# A nanobody against an MmcQ/YjbR family DNA-binding protein

The target, an MmcQ/YjbR family DNA-binding protein: MADWYDVARIAAALPETDEQTPRTWRVRKKRIAWERPLRKADLAALGADAPTGDILGVRVSDEGVKLALVADDPAVYFTTPHFDGYPIVLIRLAAIEPDELEELVTEAWLTQAPATLVEKFLADVQ

The starting nanobody, numbered sequentially along its chain: QVQLQESGGGLVQAGGSLRLSCAAAGRIDPNDYIGWFRQAPGKEREFVGTMHWFLGRTYYADSVKGRFIISRDNAKNTVYLQMNSLKPEDTAVYYCAASRFFSRRSSSIDYWGQGTQVTVSS

The two are predicted to dock like this:
Amino acid sequence: MADWYDVARIAAALPETDEQTPRTWRVRKKRIAWERPLRKADLAALGADAPTGDILGVRVSDEGVKLALVADDPAVYFTTPHFDGYPIVLIRLAAIEPDELEELVTEAWLTQAPATLVEKFLADVQ
Amino acid sequence: QVQLQESGGGLVQAGGSLRLSCAAAGRIDPNDYIGWFRQAPGKEREFVGTMHWFLGRTYYADSVKGRFIISRDNAKNTVYLQMNSLKPEDTAVYYCAASRFFSRRSSSIDYWGQGTQVTVSS
Repeated sequence: MADWYDVARIAAALPETDEQTPRTWRVRKKRIAWERPLRKADLAALGADAPTGDILGVRVSDEGVKLALVADDPAVYFTTPHFDGYPIVLIRLAAIEPDELEELVTEAWLTQAPATLVEKFLADVQ
Repeated sequence: QVQLQESGGGLVQAGGSLRLSCAAAGRIDPNDYIGWFRQAPGKEREFVGTMHWFLGRTYYADSVKGRFIISRDNAKNTVYLQMNSLKPEDTAVYYCAASRFFSRRSSSIDYWGQGTQVTVSS
């Protein structure tokens, strides 16, 4: 399944995306993916069902997509009350396949990058 | 909001080939998945395969790997399902399906086409 090496590799292929803070990836100034361990309030809210292992936070296009991902594959995707109303999904990194991770991180980038950069990227890849 | 129109279904003998088309009306989001499900009589819709529109990566059900190929034509906003080495068990109504994320589950599909019948005779 995926690991932090896969996240870094995927992000490095995206234009103007950097990791100036360890395990936090931004396009320009906007965060797209980051390491997000569960905090005390998250653990209290999730209780015995709190996931263990590495957790990646990823920006999605809207909260509807977040909720649909969690419903579709709760073994991979989850959320906490901290993120209620935010277009951010949490991922059990060891449970996602690298190819699916690439598509998800690319979507985060498409959502956050400036429109002109997105247009150039889409034209170059076609 | 996308509308999907399938075509290309029909009757074919076992071992034969058939190509289905799915024309998408409207703009396809680069991160959409457009692909195929099928439903045999008395069964639930099952995943056949899908393609990430922008990256072009394809995913297939195990039962069709190596026999079915998904491709696209960006200029026509069309996705194809090339079905080779067809078997009687491939007989089903084939549905074009669009979703905003990768899923093998019919419950996660946002938009469906009307379906096209494929019948494989022995």

However plausible they look, all the structures and binding effects here are computed predictions, not measurements.

## The loops facing the target's acidic residues

Q: Would R57T in the binder's CDR2, together with R105K in CDR3, help or hurt the predicted interaction?

A: Hurt, badly. R57 forms salt bridges with the target's D99, E102 and E103, and R105 with its D72. With both replaced, the binder cannot be placed reliably. Lost charge pairing is a plausible cause, but this step cannot separate the replacements. The starting design remains the current lead.

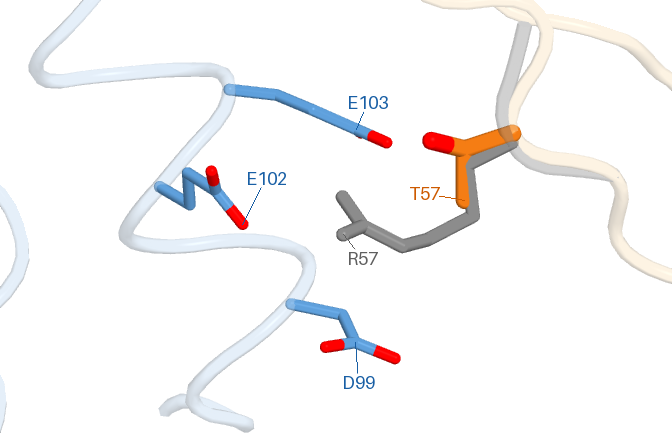
R57T overlaid on the starting pose, with the old side chain gray, the new one orange, and target D99, E102 and E103 blue. Each close-up shows one of several predicted models, with close polar atoms joined by dashes; some don't hold up in repeat predictions, and the text doesn't count them.

Q: A basic question: what does H52N in CDR2 do to predicted affinity?

A: Raises it. Histidine rests against target E103, whereas asparagine hydrogen-bonds to it, probably a better match for a carboxylate. The binder's F102 also gains contact with E103, and its R105 a salt bridge to target D73. H52N is carried forward.

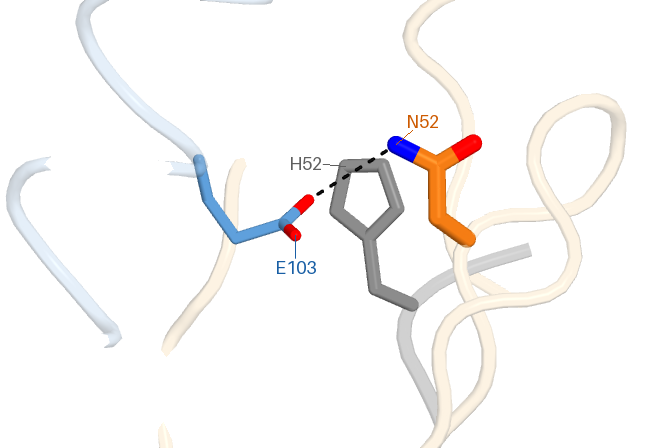
H52N beside target E103.

Q: Is modelled binding lower or higher after Y33N in CDR1 and F102K in CDR3?

A: Much lower. Y33 lies against target E103 and E107 and hydrogen-bonds to both, while F102 touches target E100 and E103. Lysine might seem suited to these acids, but the variant has no dependable pose, and neither replacement can be blamed alone. Both are dropped.

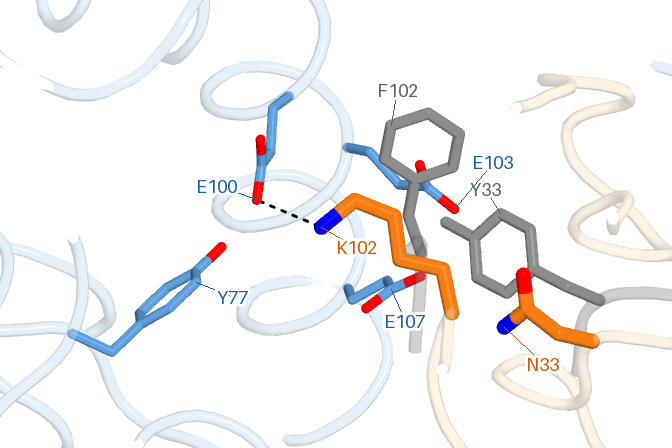
Y33N and F102K with target Y77, E100, E103 and E107.

Q: Would Y33N help or hurt when paired instead with R100A in CDR3?

A: Hurt, severely, by prediction. Besides the tyrosine, this removes an arginine that leans on target V65, and no clear binding mode emerges. Asparagine may be too short to span the glutamates, though it is never tested alone. The current lead stands.

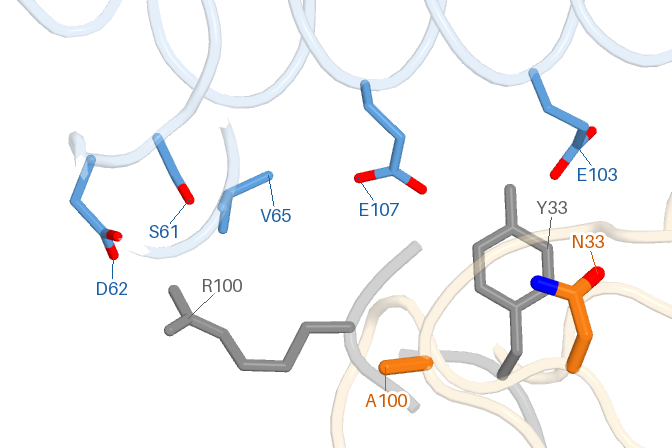
Y33N and R100A with target D62, V65, E103 and E107.

Q: What do Y33K and the CDR3 replacement F101I do to expected affinity?

A: Reduce it sharply. Two aromatic rings go: Y33 from the glutamates, and F101 from target A68, L69 and D72. The resulting complex is too uncertain to interpret, and the pair is discarded. Adding positive charge near acids is evidently no guarantee.

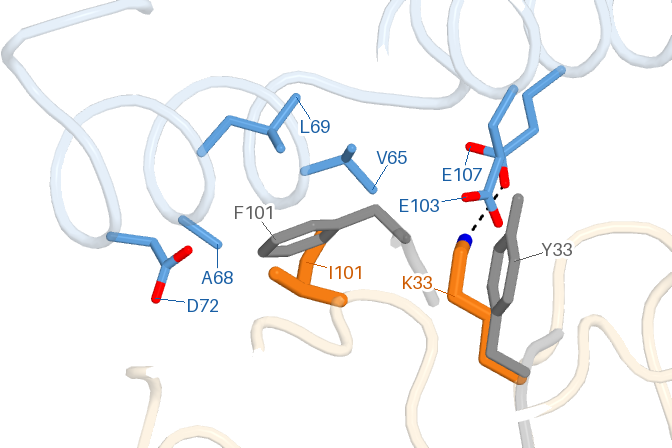
Y33K and F101I with target A68, L69, D72, E103 and E107.

## Along the target's helices

Q: Is computed binding lower or higher after L55Q in CDR2?

A: Far lower. L55 sits against target F121, a nonpolar pairing, and with glutamine the binder finds no convincing position. A polar amide presumably suits that hydrophobic surface poorly. Leucine stays.

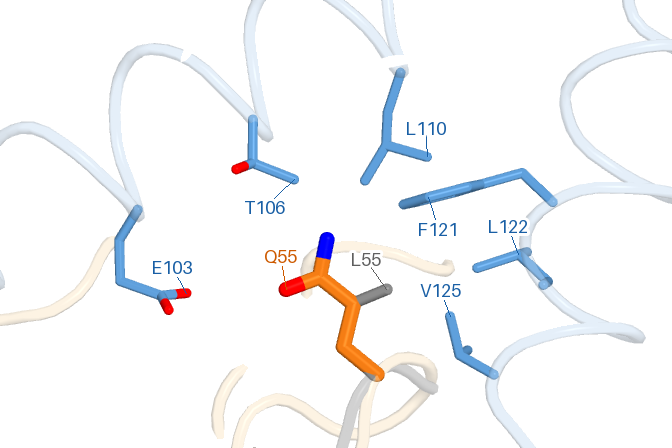
L55Q overlaid on the current lead's pose, near target T106, L110, F121 and L122.

Q: Would Y33H alone help or hurt the predicted interaction?

A: Neither, really. Histidine keeps the hydrogen bond to target E103 but gives up tyrosine's packing and its bond to E107. Elsewhere, the binder's R57 settles against target T106 and its P30 leaves target L122. A ring that can donate a hydrogen bond may be enough here. The current lead keeps Y33.

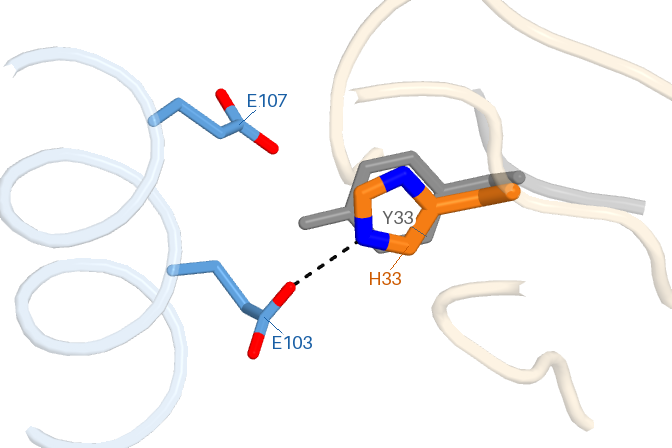
Y33H beside target E103 and E107.

Q: What does R100H in CDR3 do to modelled affinity?

A: Reduces it. Arginine lies against target V65, while histidine only grazes target E107. The shorter, stiffer side chain seems to lack the necessary reach, and R100 is retained.

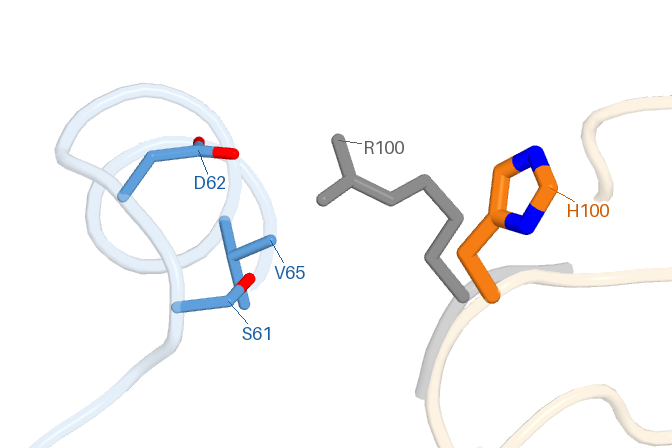
R100H near target S61, D62 and V65.

## Around target D72 and E103

Q: Is predicted binding lower or higher after R105K on its own?

A: Higher. Arginine forms salt bridges with target D72 and D73. Lysine gives these up, but stays against D72 and hydrogen-bonds to its backbone. The binder's P30 gains contact with target L110, while its N52 loses the bond to target E103. These trades do not clearly explain the gain. R105K joins the current lead.

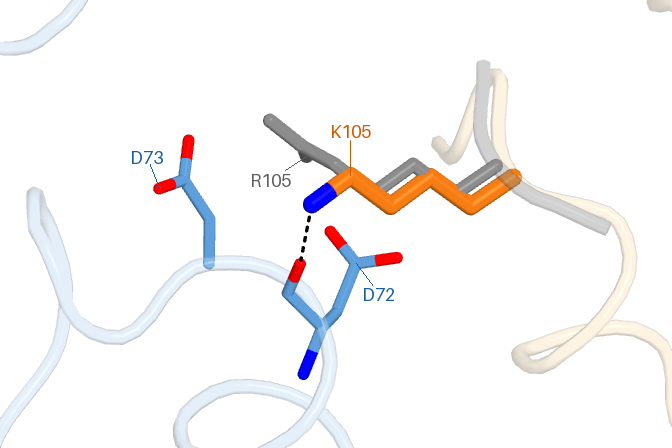
R105K beside target D72 and D73.

Q: Would R57T on its own now help or hurt?

A: Hurt, greatly, in the prediction. R57 pairs with target E102 and E103 and hydrogen-bonds to T106. With short, neutral threonine, no trustworthy pose is found. This version of the binder appears to depend on those contacts, which suggests that R57T also drove the first step's loss. R57 stays.

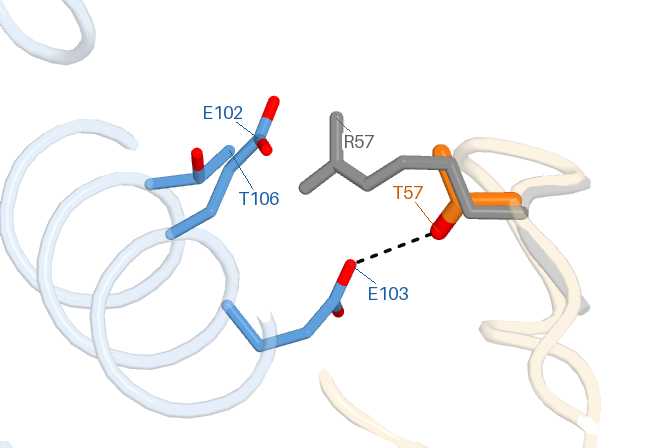
R57T with target E102, E103 and T106.

## CDR3 and the helix bearing target A68 and L69

Q: Another simple question: what does F101N do to computed affinity?

A: Reduces it drastically. Phenylalanine covers target A68, L69 and D72, and the asparagine variant cannot be positioned with confidence. A polar amide is probably unwelcome against alanine and leucine. The replacement is dropped.

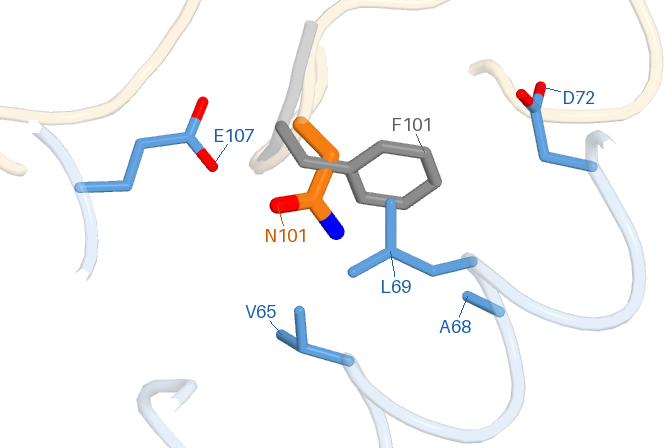
F101N overlaid on the current lead's pose, near target V65, A68, L69 and D72.

Q: Is expected binding lower or higher after S103V in CDR3?

A: Much lower. Serine hydrogen-bonds to target D72, whereas valine has no hydroxyl and hardly reaches it. The binder's R100 and R104 gain salt bridges to target D62 and E100, respectively, and its F101 meets target V65, yet these do not compensate. In this setting, valine seems to surrender a bond without fitting snugly in return. The current lead is unchanged.

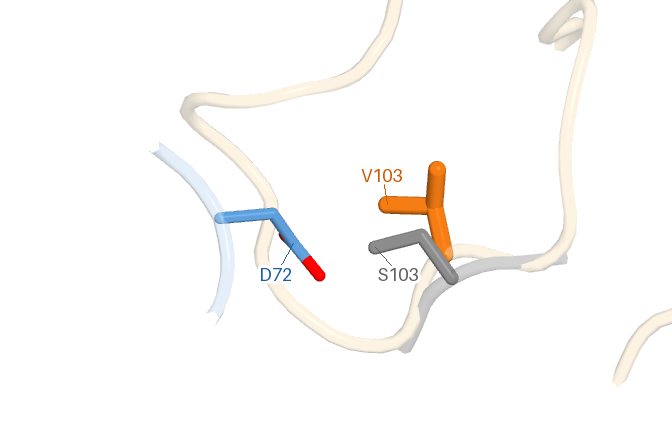
S103V beside target D72.

Q: Would F101A and S103V together help or hurt the modelled interaction?

A: Help. Alanine keeps only the L69 contact from phenylalanine's patch on the target, and valine now rests properly against D72, in place of serine's hydrogen bond. The salt bridges from the binder's R100 and R104 appear again, and R104's backbone also bonds to target D72.

This variant differs from the previous one only by F101A, so alanine is much preferred when V103 is present. Perhaps removing the bulky ring lets the loop seat the valine, while keeping position 101 nonpolar. F101A is untested without valine, and both are carried forward.

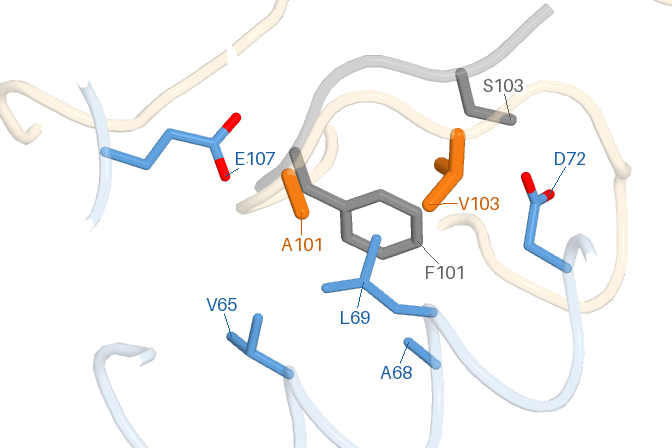
F101A and S103V with target V65, A68, L69 and D72.

## The target's C-terminal helices

Q: What does F54N in CDR2 do to predicted affinity?

A: Reduces it. Asparagine still touches target L122, as phenylalanine does, and adds a backbone hydrogen bond to target Q126. The binder's N52, L55 and V103 also gain contacts. However, its P30 loses target L110 and L122, and its N31 loses L110. The lost CDR1 packing may outweigh the gains. F54 is kept.

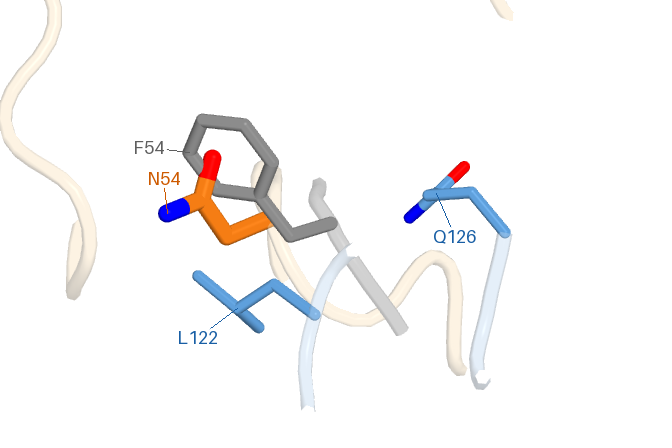
F54N beside target L122 and Q126.

Q: Is computed binding lower or higher after P30I in CDR1 and F102L in CDR3?

A: Higher. P30 touches target L110, V118 and L122, and isoleucine keeps only L110. F102 lies against target E100 and E103 with a backbone hydrogen bond to E107, and leucine keeps only E100.

Meanwhile, the binder's N52 gains a bond to target E107, and its L55 shifts from target F121 to T106 and L110. Its N31 and S108 lose contacts with target L110 and A68, respectively. The benefit may lie in this rearrangement, but the contacts do not settle it, and neither replacement can take sole credit. Both enter the current lead.

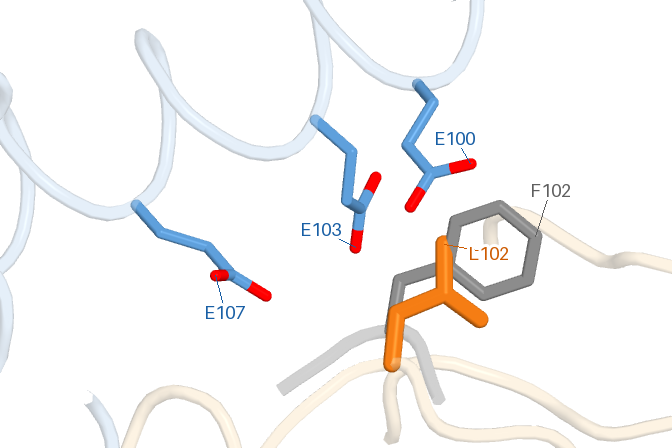
F102L with target E100, E103 and E107.

Q: Would R57T help or hurt the predicted interaction alongside S108T in CDR3?

A: Neither, really. T57 trades arginine's salt bridges and its contacts with target T106 for a hydrogen bond to target E103. T108 keeps serine's hold on target D72 and also touches A71. Either S108T compensates, or the replacements adopted since R57T was last tried make arginine less necessary. The pair is not adopted.

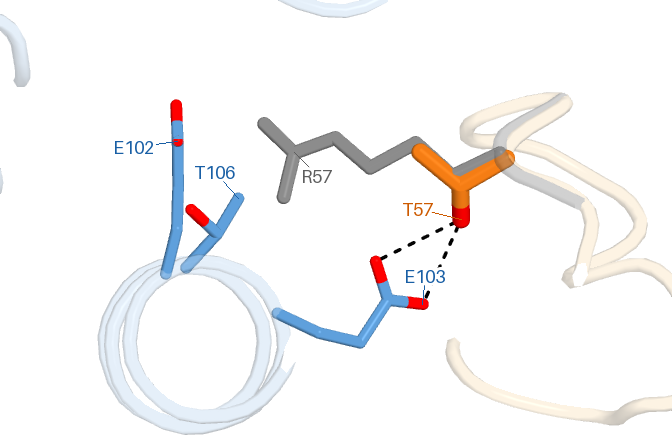
R57T near target E102, E103 and T106.

Q: What does N31S in CDR1 do to expected affinity?

A: Reduces it. Asparagine rests on target E107 and hydrogen-bonds to its backbone, while serine merely brushes target S61 and E107. Serine is probably too short for that bond, and new packing of the binder's N52 against target E103 does not make up for it. N31 stays.

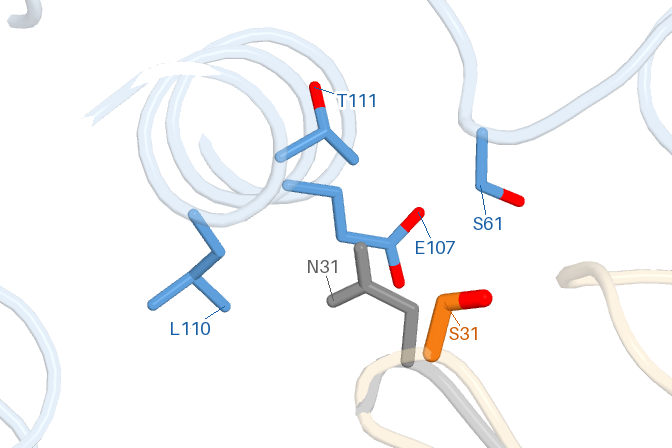
N31S with target S61, E107, L110 and T111.

## The whole interface

The best design carries P30I, H52N, F101A, F102L, S103V and R105K. It is predicted to bind far better than the start, with a confidently modelled interface.

Its sequence: QVQLQESGGGLVQAGGSLRLSCAAAGRIDINDYIGWFRQAPGKEREFVGTMNWFLGRTYYADSVKGRFIISRDNAKNTVYLQMNSLKPEDTAVYYCAASRALVRKSSSIDYWGQGTQVTVSS

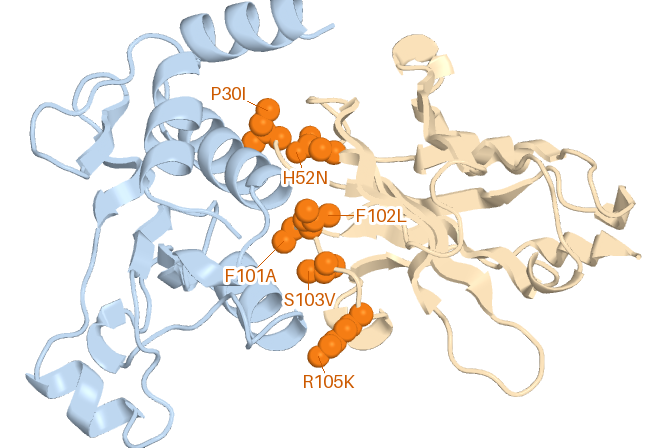
The final complex, with the target pale blue, the binder pale orange, and side chains that differ from the start as orange spheres.

The predictions favor hydrogen-bond donors around target E103 and E107, supplied by the binder's N31, Y33, N52 and Y59, with histidine tolerated at 33. The binder's R57 adds charge pairing with target E102 and E103. Beside this polar cluster, target L110 and L122 suit nonpolar partners such as I30, L55 and F54.

In CDR3, they favor a long arginine at 100 reaching target D62 and V65, and small, nonpolar A101 together with V103 against target A68, L69 and D72. The binder's L102 and R104 meet target E100, while its K105 and S108 hydrogen-bond to D72.

They disfavor polar amides at binder positions 54, 55 and 101, serine at 31, histidine at 100, and V103 while F101 remains. Removing the ring at 33 looks risky, though it is only tried alongside other replacements, and losing R57 is tolerated only in a later design that also carries S108T. Against this acidic surface, the predictions favor side chains that fit with their neighbors over simply adding salt bridges.